# Side-chain changes in a nanobody directed at the ATP synthase epsilon chain

The target is the ATP synthase epsilon chain from Rhodobacterales: MAKLIQFDLVSPEKSLVSVKANEINIPGSEGDFSAMSDHAPIITTLRPGFINIFTADKEEQYFVTGGFAEVSAETTSVLAEKAFTKDDLSRAVADKLIVDAKLKHEEIGSDATAKYCSDLEVALSDI

The starting binder is a nanobody: QVQLQESGGGLVQAGGSLRLSCAASGNFFSFAIMGWYRQAPGKEREFVAAITRGGYTMYADSVKGRFTISRDNAKNTVYLQMNSLKPEDTAVYYCASRLGLYWGQGTQVTVSS

Folding the sequences together gives this model.
């Protein structure tokens, strides 16, 4: 009875995932949420965080550094700035992401870049 | 089933402008995220710009401020306005659905001195 939704996760570097899913957990800028079939339309920016994808067979997890999610009743599409599998997300990669974000904040000095650094550090604290 | 057809390429002098178009047909869901890539001779294909159905955009650093991606959802058409063109912008430009799931045939852009 439960319908599946079409989920796509893409970044400039490659198309990462295109699957039918039962549920997708998304790190929205206003808070984490779940996209399922018949979800009301949402367009949101992303905080740095993990996307969890629940299919009939398995769970998959990807880390995104930011981007946009567009949710409809039958689809969820994510355009990520950068995306990583768990295997690609080493402590060294995570530390470089944090350093780059701090350098960007030093250049711009806005509340938004400060919040991004904080969100990124929290999201990457336990890897 | 998904078809992407680029147009608008050509020869232009440095400093000039071109507007590329990509007409898309096929499954509506395939057009949620559209983009442009380019490939210069001897180089790997590189990202230029992306746009979501809702109008969010993303650009490669090398084109920010000079290129603008836009879309007309009623016509299923994506555009790339290229201003202040440089010789290094010379490449075949490809329209992409879902940033690489489907590709157009490409349109040549040549920028001369």
């Amino acid at each position: 009875m439960a319908k599946l939704i079409q989920f796509d996760l893409v970044s400039p570097e490659k198309s990462l995932v295109s699957v039918k899913a039962n549920e997708i957990n998304i790190p929205g800028s206003e808070g984490d949420f779940s996209a399922m079939s018949d979800h009301a339309p949402i367009i949101t920016t992303l905080r740095p965080g993990f996307i969890n994808i629940f299919t009939a067979d398995k769970e998959e997890q990807y880390f995104v550094t930011g981007g946009f999610a567009e949710v409809s009743a039958e689809t969820t599409s994510v355009l990520a700035e950068k995306a990583f599998t768990k295997d690609d997300l080493s402590r060294a990669v995570a530390d470089k992401l944090i350093v780059d974000a701090k350098l960007k904040h030093e250049e711009i000095g806005s509340d938004a870049t400060a919040k991004y650094c904080s969100d990124l550090e929290v999201a990457l604290s336990d890897i | 089933q998904v078809q992407l057809q680029e147009s608008g390429g050509g020869l232009v002098q440095a400093g000039g402008s071109l507007r590329l178009s990509c007409a898309a047909s096929g499954n509506f869901f395939s057009f949620a995220i559209m983009g442009w890539y380019r490939q210069a001779p001897g180089k790997e294909r590189e990202f230029v710009a992306a746009i979501t159905r809702g109008g969010y955009t993303m650009y490669a650093d090398s084109v920010k401020g000079r290129f603008t991606i836009s879309r007309d959802n009623a016509k299923n058409t994506v555009y790339l306005q290229m201003n202040s063109l440089k010789p290094e912008d010379t490449a075949v430009y490809y329209c992409a659905s879902r940033l690489g799931l489907y590709w157009g045939q490409g349109t040549q852009v040549t920028v001369s001195s």

Numbering is sequential along each chain, with no antibody scheme applied. The target site is mostly strand surface, where hydrophobic Val10, Phe68 and Leu79 lie among acidic Asp8, Glu70 and Glu74, with Pro12 in an adjoining loop. All structures and binding outcomes are computer predictions, not measurements. Each candidate is compared with the baseline, the best design up to that point, and every change is to the binder.

## 1. Gly54Tyr and Tyr56Val

With Gly54Tyr and Tyr56Val in CDR2, predicted affinity falls sharply. In the baseline, the Gly54 backbone hydrogen-bonds to target Glu70, while Tyr56 rests against target Ile43 and Phe68. The candidate cannot be placed reliably, perhaps because a ring in place of glycine distorts the loop.

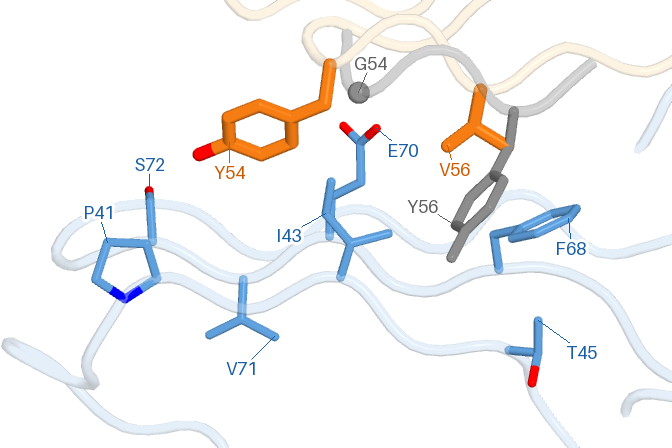
Gly54Tyr and Tyr56Val near target Ile43, Phe68 and Glu70, with old side chains gray, new ones orange and target residues blue. In every panel, a dashed line is a polar contact in that particular model; the text goes by what most predictions agree on, which may be fewer bonds.

## 2. Arg98Tyr and Leu99Met

The CDR3 changes Arg98Tyr and Leu99Met are predicted to be very damaging. Arg98 forms a salt bridge with target Asp8, and Leu99 touches target Val10 and Ser11. Tyrosine cannot supply that charge, but with no dependable pose, the cause remains open.

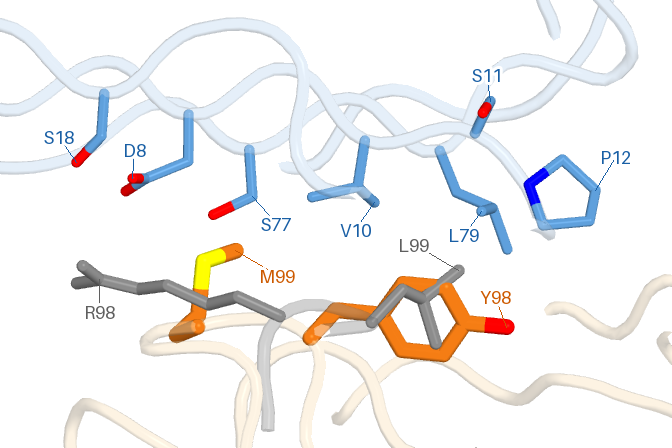
Arg98Tyr and Leu99Met near target Asp8, Val10 and Ser11.

## 3. Arg53Asp and Leu101Met

Under Arg53Asp in CDR2 and Leu101Met in CDR3, the modelled interface deteriorates severely. The Arg53 backbone bonds to target Glu70, whereas Leu101 has no stable partner. No convincing complex forms, possibly because aspartate repels that glutamate.

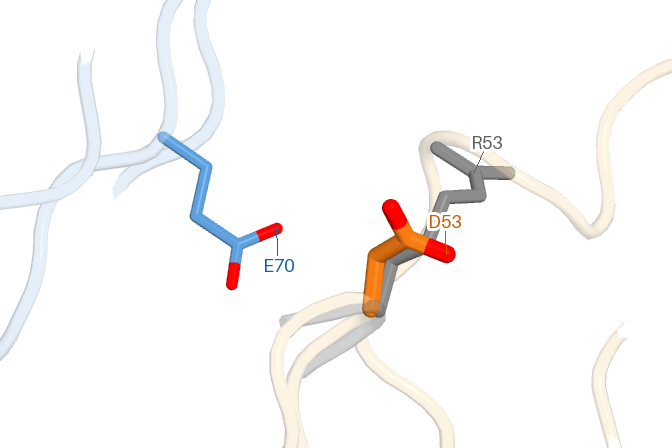
Arg53Asp, laid onto the baseline pose, beside target Glu70.

## 4. Thr52Arg and Tyr56Phe

Combining Thr52Arg and Tyr56Phe in CDR2 lowers predicted affinity greatly. Thr52 hydrogen-bonds to target Glu70 and touches Leu79, a setting that may be too confined for arginine. Phenylalanine keeps the ring at 56 but lacks its hydroxyl. The new pose is too uncertain to interpret.

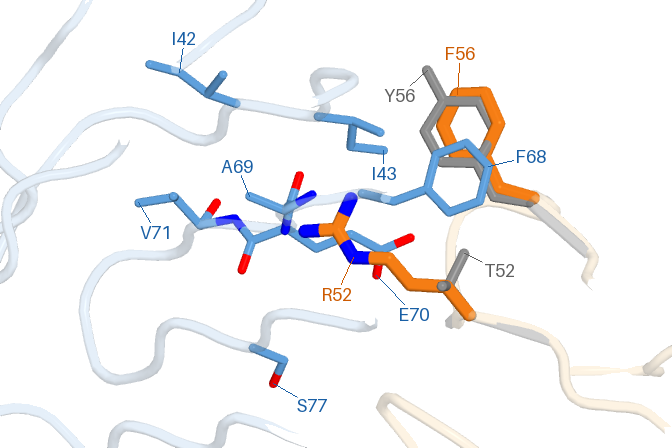
Thr52Arg and Tyr56Phe, laid onto the baseline pose, near target Ile43, Phe68 and Glu70.

## 5. Thr52Leu and Tyr56Asn

With Thr52Leu and Tyr56Asn, the modelled interface improves. Leu52 gives up threonine's hydrogen bond but reaches target Phe68 as well as Glu70 and Leu79. Asn56 leaves target Ile43, keeps Phe68 and bonds to Glu70. Although binder Ile33 loses target Leu79, the pair plausibly adds hydrophobic burial while keeping the glutamate satisfied. Both changes enter the baseline.

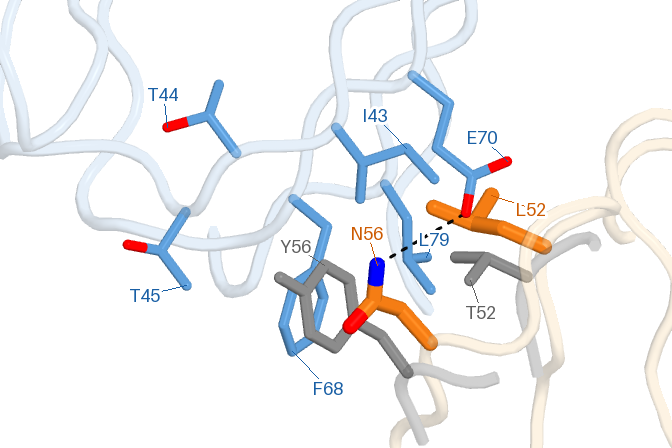
Thr52Leu and Tyr56Asn near target Phe68, Glu70 and Leu79.

## 6. Phe29Asn and Leu99Ala

Predicted affinity rises with Phe29Asn in CDR1 and Leu99Ala in CDR3. Phe29 lies against target Gln6 and Thr75; Asn29 keeps Thr75 and hydrogen-bonds to Glu74, a natural partner for an amide. Position 99 moves from target Val10 to Leu16.

The binder shifts, with Ile33, Phe47 and Leu52 gaining target Asp8, Val10 and Ser77, respectively, while Tyr37 loses its bond to the target Pro12 backbone. The benefit may lie in this reseating, and both changes are retained.

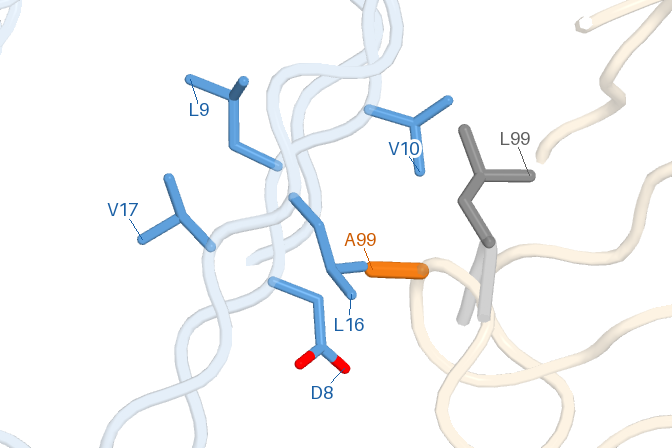
Leu99Ala near target Val10 and Leu16, with the old binder laid onto the new pose.

## 7. Asn29Arg and Ala50Leu

Asn29Arg, together with Ala50Leu in CDR2, is predicted to be highly damaging. Arg29 makes a salt bridge with target Glu74 but leaves Thr75, and Leu50 touches only target Leu79, as alanine does. The packing just gained by binder residues 33, 47 and 52 disappears, suggesting that the extra bulk disturbs the fit.

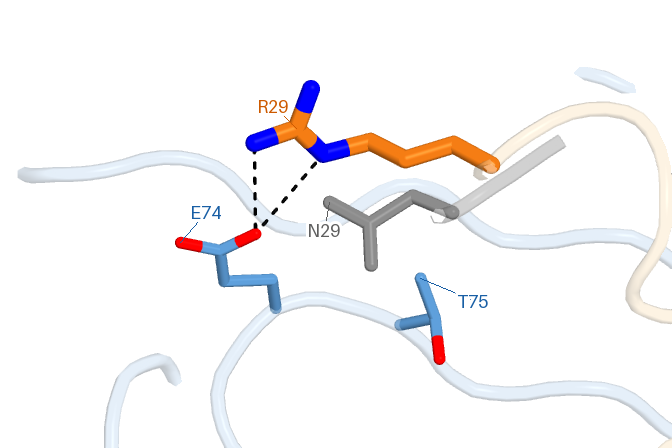
Asn29Arg beside target Glu74 and Thr75.

## 8. Leu52Ser and Met58Phe

The modelled interface deteriorates drastically with Leu52Ser and Met58Phe in CDR2, leaving no credible pose. Leu52 covers target Phe68, Glu70, Ser77 and Leu79, while Met58 spans target Pro12, Phe68 and Leu79 through Glu81. Serine is probably too small for the first role, and phenylalanine may be too rigid for the second.

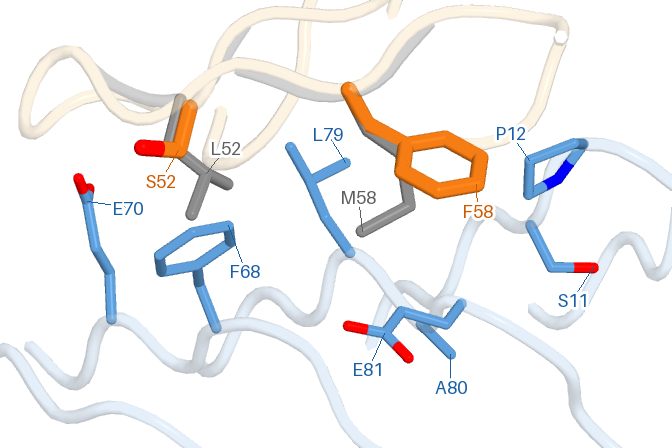
Leu52Ser and Met58Phe, laid onto the baseline pose, near target Pro12, Phe68 and Leu79.

## 9. Ala50Asp and Asn56Asp

Ala50Asp and Asn56Asp bring a steep fall in predicted affinity. The positions still touch target Leu79 and Phe68, respectively, but binder residues 29, 33 and 47 lose some packing. Placing carboxylates against hydrophobic groups, close to target Glu70, is likely to be costly.

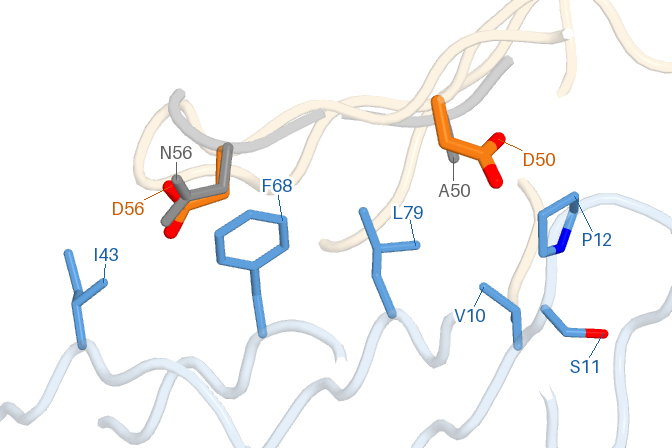
Ala50Asp and Asn56Asp near target Phe68 and Leu79.

## 10. Ile33Val and Leu101Met

Ile33Val in CDR1 with Leu101Met is predicted to be tolerated, with essentially no net effect. The shorter Val33 keeps target Asp8 but loses Val10, Ser77 and Leu79, while Met101 reaches target Ser18. Binder Glu44 gains a salt bridge to target Lys14 as Arg98 loses its own to Asp8. Gains and losses may cancel, and the baseline stands.

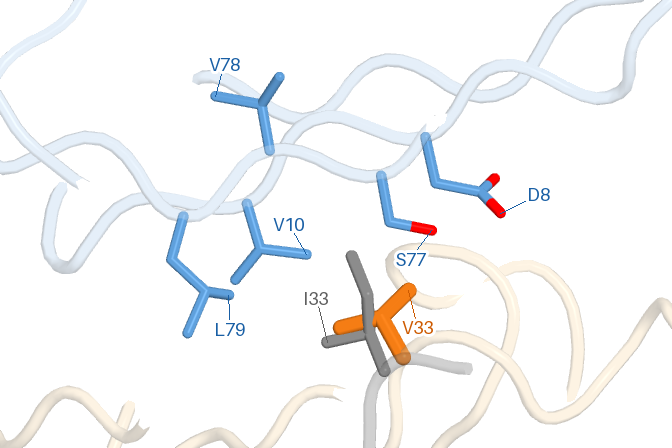
Ile33Val near target Asp8, Val10, Ser77 and Leu79.

## 11. Leu52Ile

With Leu52Ile alone, predicted affinity falls. Isoleucine keeps target Glu70 and Leu79 but loses Phe68 and Ser77, and binder Ala50 parts from Leu79. Since these side chains are isomers, shape appears to matter beyond hydrophobicity.

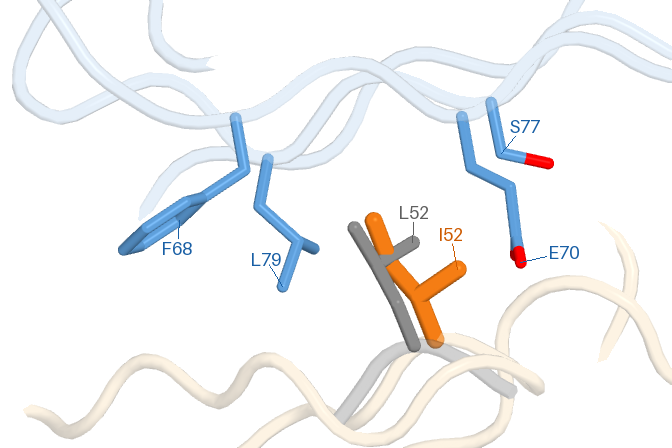
Leu52Ile near target Phe68, Glu70, Ser77 and Leu79.

## 12. Ile33Phe and Gly54Ala

Introducing Ile33Phe and Gly54Ala makes the modelled interface deteriorate markedly. Phe33 keeps target Val10 and Leu79 but not Asp8 or Ser77. Ala54 preserves the backbone bond to target Glu70 and adds Ile43. Binder Leu52 also loses target Ser77, so the added volume may prevent close seating.

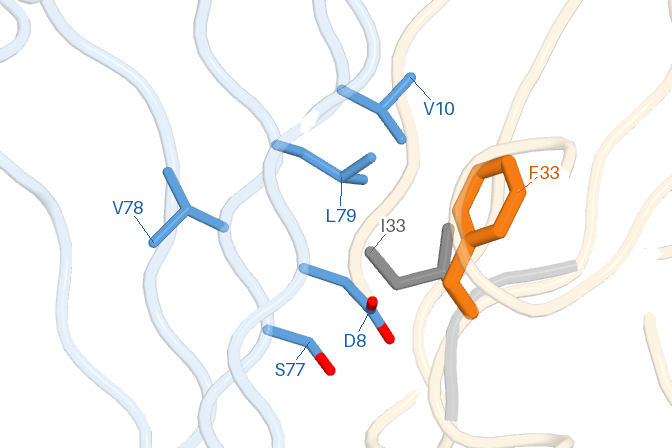
Ile33Phe near target Asp8, Val10, Ser77 and Leu79.

## 13. Leu101Asp

Leu101Asp is predicted to be advantageous. Leucine has no lasting contact, whereas aspartate hydrogen-bonds to target Ser18. Binder Arg98 meanwhile loses its salt bridge to target Asp8 and its bonds to Gln6 and Ser18. A polar residue seems to suit this edge, though the contacts alone do not explain the net gain. Asp101 joins the baseline.

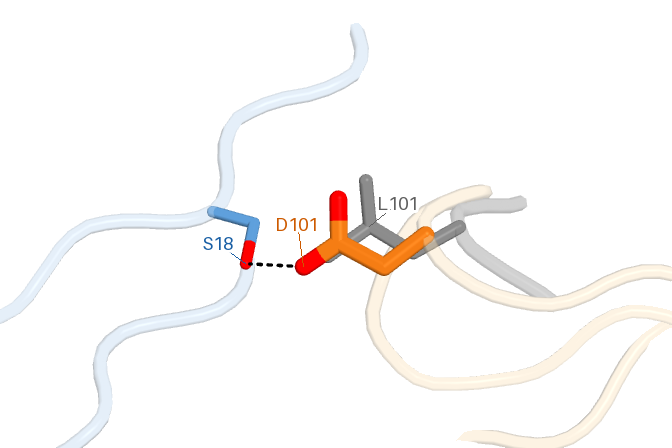
Leu101Asp beside target Ser18.

## 14. Ile33Tyr and Asn56Ile

Predicted affinity falls substantially with Ile33Tyr and Asn56Ile. Like phenylalanine, Tyr33 keeps only target Val10 and Leu79. Ile56 adds target Ile43 and Glu70 to its Phe68 contact, but the binder shifts and Asn29 detaches from target Glu74 and Thr75. The new contacts apparently fail to compensate.

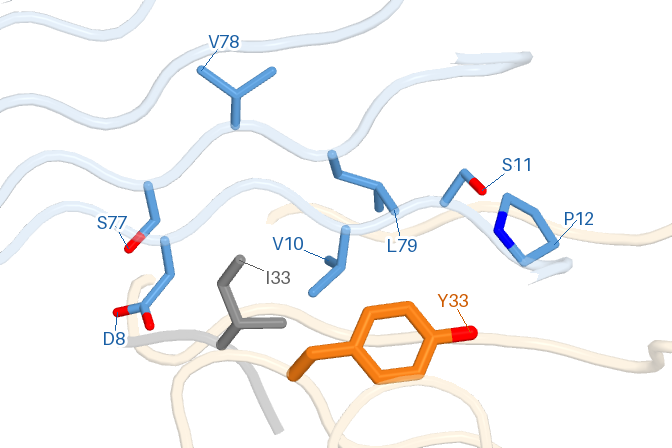
Ile33Tyr near target Asp8, Val10, Ser77 and Leu79.

## 15. Met58Phe and Gly100Asn

Met58Phe, paired with Gly100Asn in CDR3, is predicted to be severely damaging, and no trustworthy pose emerges. Gly100 has no consistent target partner, whereas Met58 lies across target Pro12, Phe68 and Leu79. Suspicion again falls on Phe58, although losing glycine could also strain CDR3.

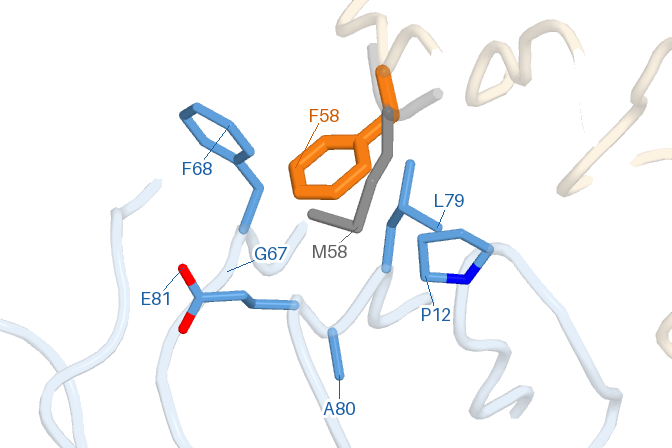
Met58Phe near target Pro12, Phe68, Leu79 and Glu81.

## 16. Arg53Asn and Arg98Ser

The modelled interface deteriorates greatly under Arg53Asn and Arg98Ser. Arg53 only grazes target Glu70, while Asn53 bonds to it through the backbone; position 98 trades target Gln6 for Asp8. In CDR1, Phe31 gains contacts as Asn29 loses target Glu74 and Thr75. Removing two positive charges may also weaken attraction to this acidic surface.

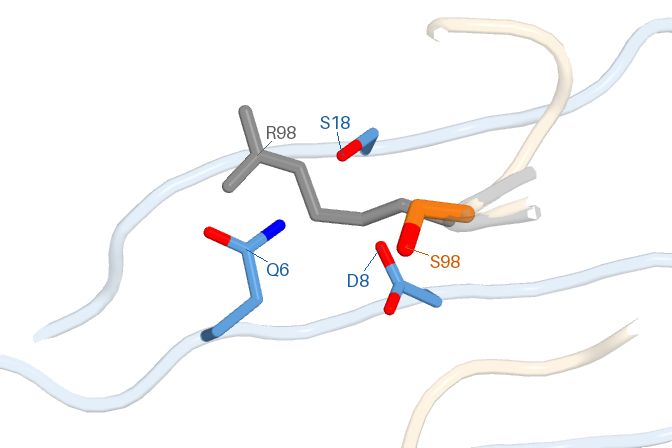
Arg98Ser near target Gln6, Asp8 and Ser18.

## 17. Asn29Phe and Leu52Ile

With Asn29Phe and Leu52Ile, predicted affinity falls a long way. Phe29 cannot reproduce the amide's bond to target Glu74, which it scarcely reaches, and Ile52 loses target Phe68 and Leu79. Because Leu52Ile is unfavorable by itself, the reversion at 29 cannot take all the blame.

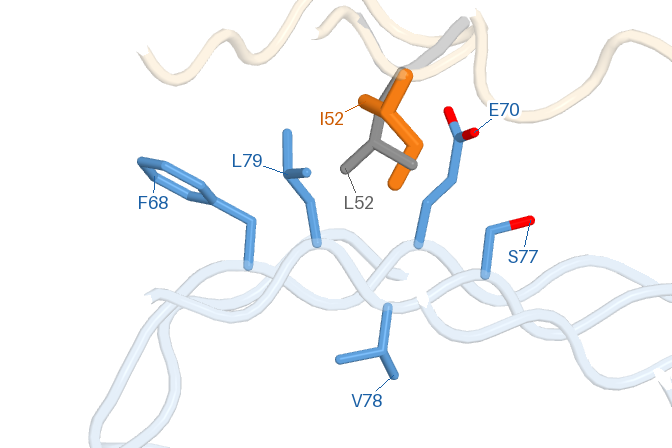
Leu52Ile near target Phe68, Glu70, Ser77 and Leu79.

## 18. Leu52Phe and Arg98Leu

Leu52Phe with Arg98Leu is predicted to be strongly damaging. Phe52 keeps all of leucine's partners, and position 98 moves from target Gln6 to Val10. The binder shifts, however, bringing Tyr37 back to target Pro12 and separating Asn29 from target Glu74 and Thr75. Preserving local contacts seems insufficient when the whole pose moves.

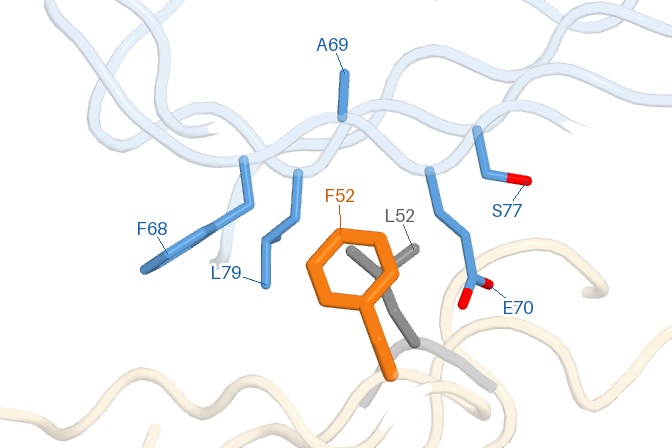
Leu52Phe near target Phe68, Glu70, Ser77 and Leu79.

## The resulting design and what the target favors

The best design overall is candidate 13: QVQLQESGGGLVQAGGSLRLSCAASGNFNSFAIMGWYRQAPGKEREFVAAILRGGNTMYADSVKGRFTISRDNAKNTVYLQMNSLKPEDTAVYYCASRAGDYWGQGTQVTVSS

It carries Phe29Asn, Thr52Leu, Tyr56Asn, Leu99Ala and Leu101Asp. Its interface is modelled with confidence, and its predicted binding is far better than the starting nanobody's.

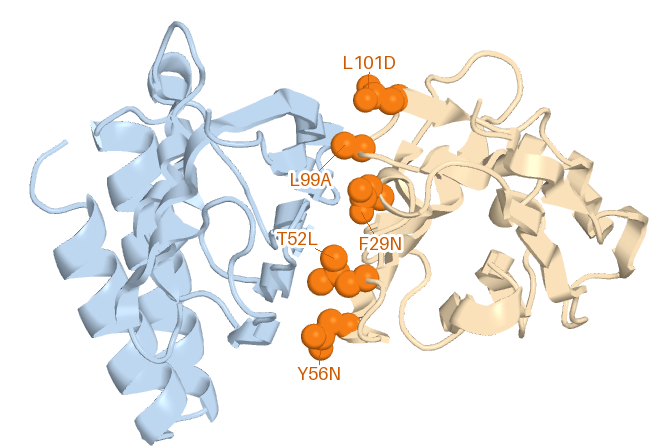
The final complex, with the target pale blue, the binder pale orange and side chains that differ from the start as orange spheres.

The predictions favor a closely fitted hydrophobic center over target Val10, Pro12, Phe68 and Leu79. The binder supplies this through medium-sized aliphatic Ile33 and Leu52, small Ala50, flexible Met58 and framework Phe47. Leucine's shape at 52 is preferred over isoleucine's.

Around that center, they favor compact or polar residues: Asn29 bonding to target Glu74, the Gly54 backbone to Glu70 and Asp101 to Ser18, with Asn56 against target Phe68 and Ala99 against Asp8. Arginines 53 and 98 are best kept, although the final design needs no salt bridge from Arg98.

The predictions argue against aromatic rings at 33, 52, 54 and 58, extra bulk at 50, acidic residues at 50, 53 and 56, and changes that pull Asn29 off the target. These cautions come from paired changes, so each individual penalty remains an inference.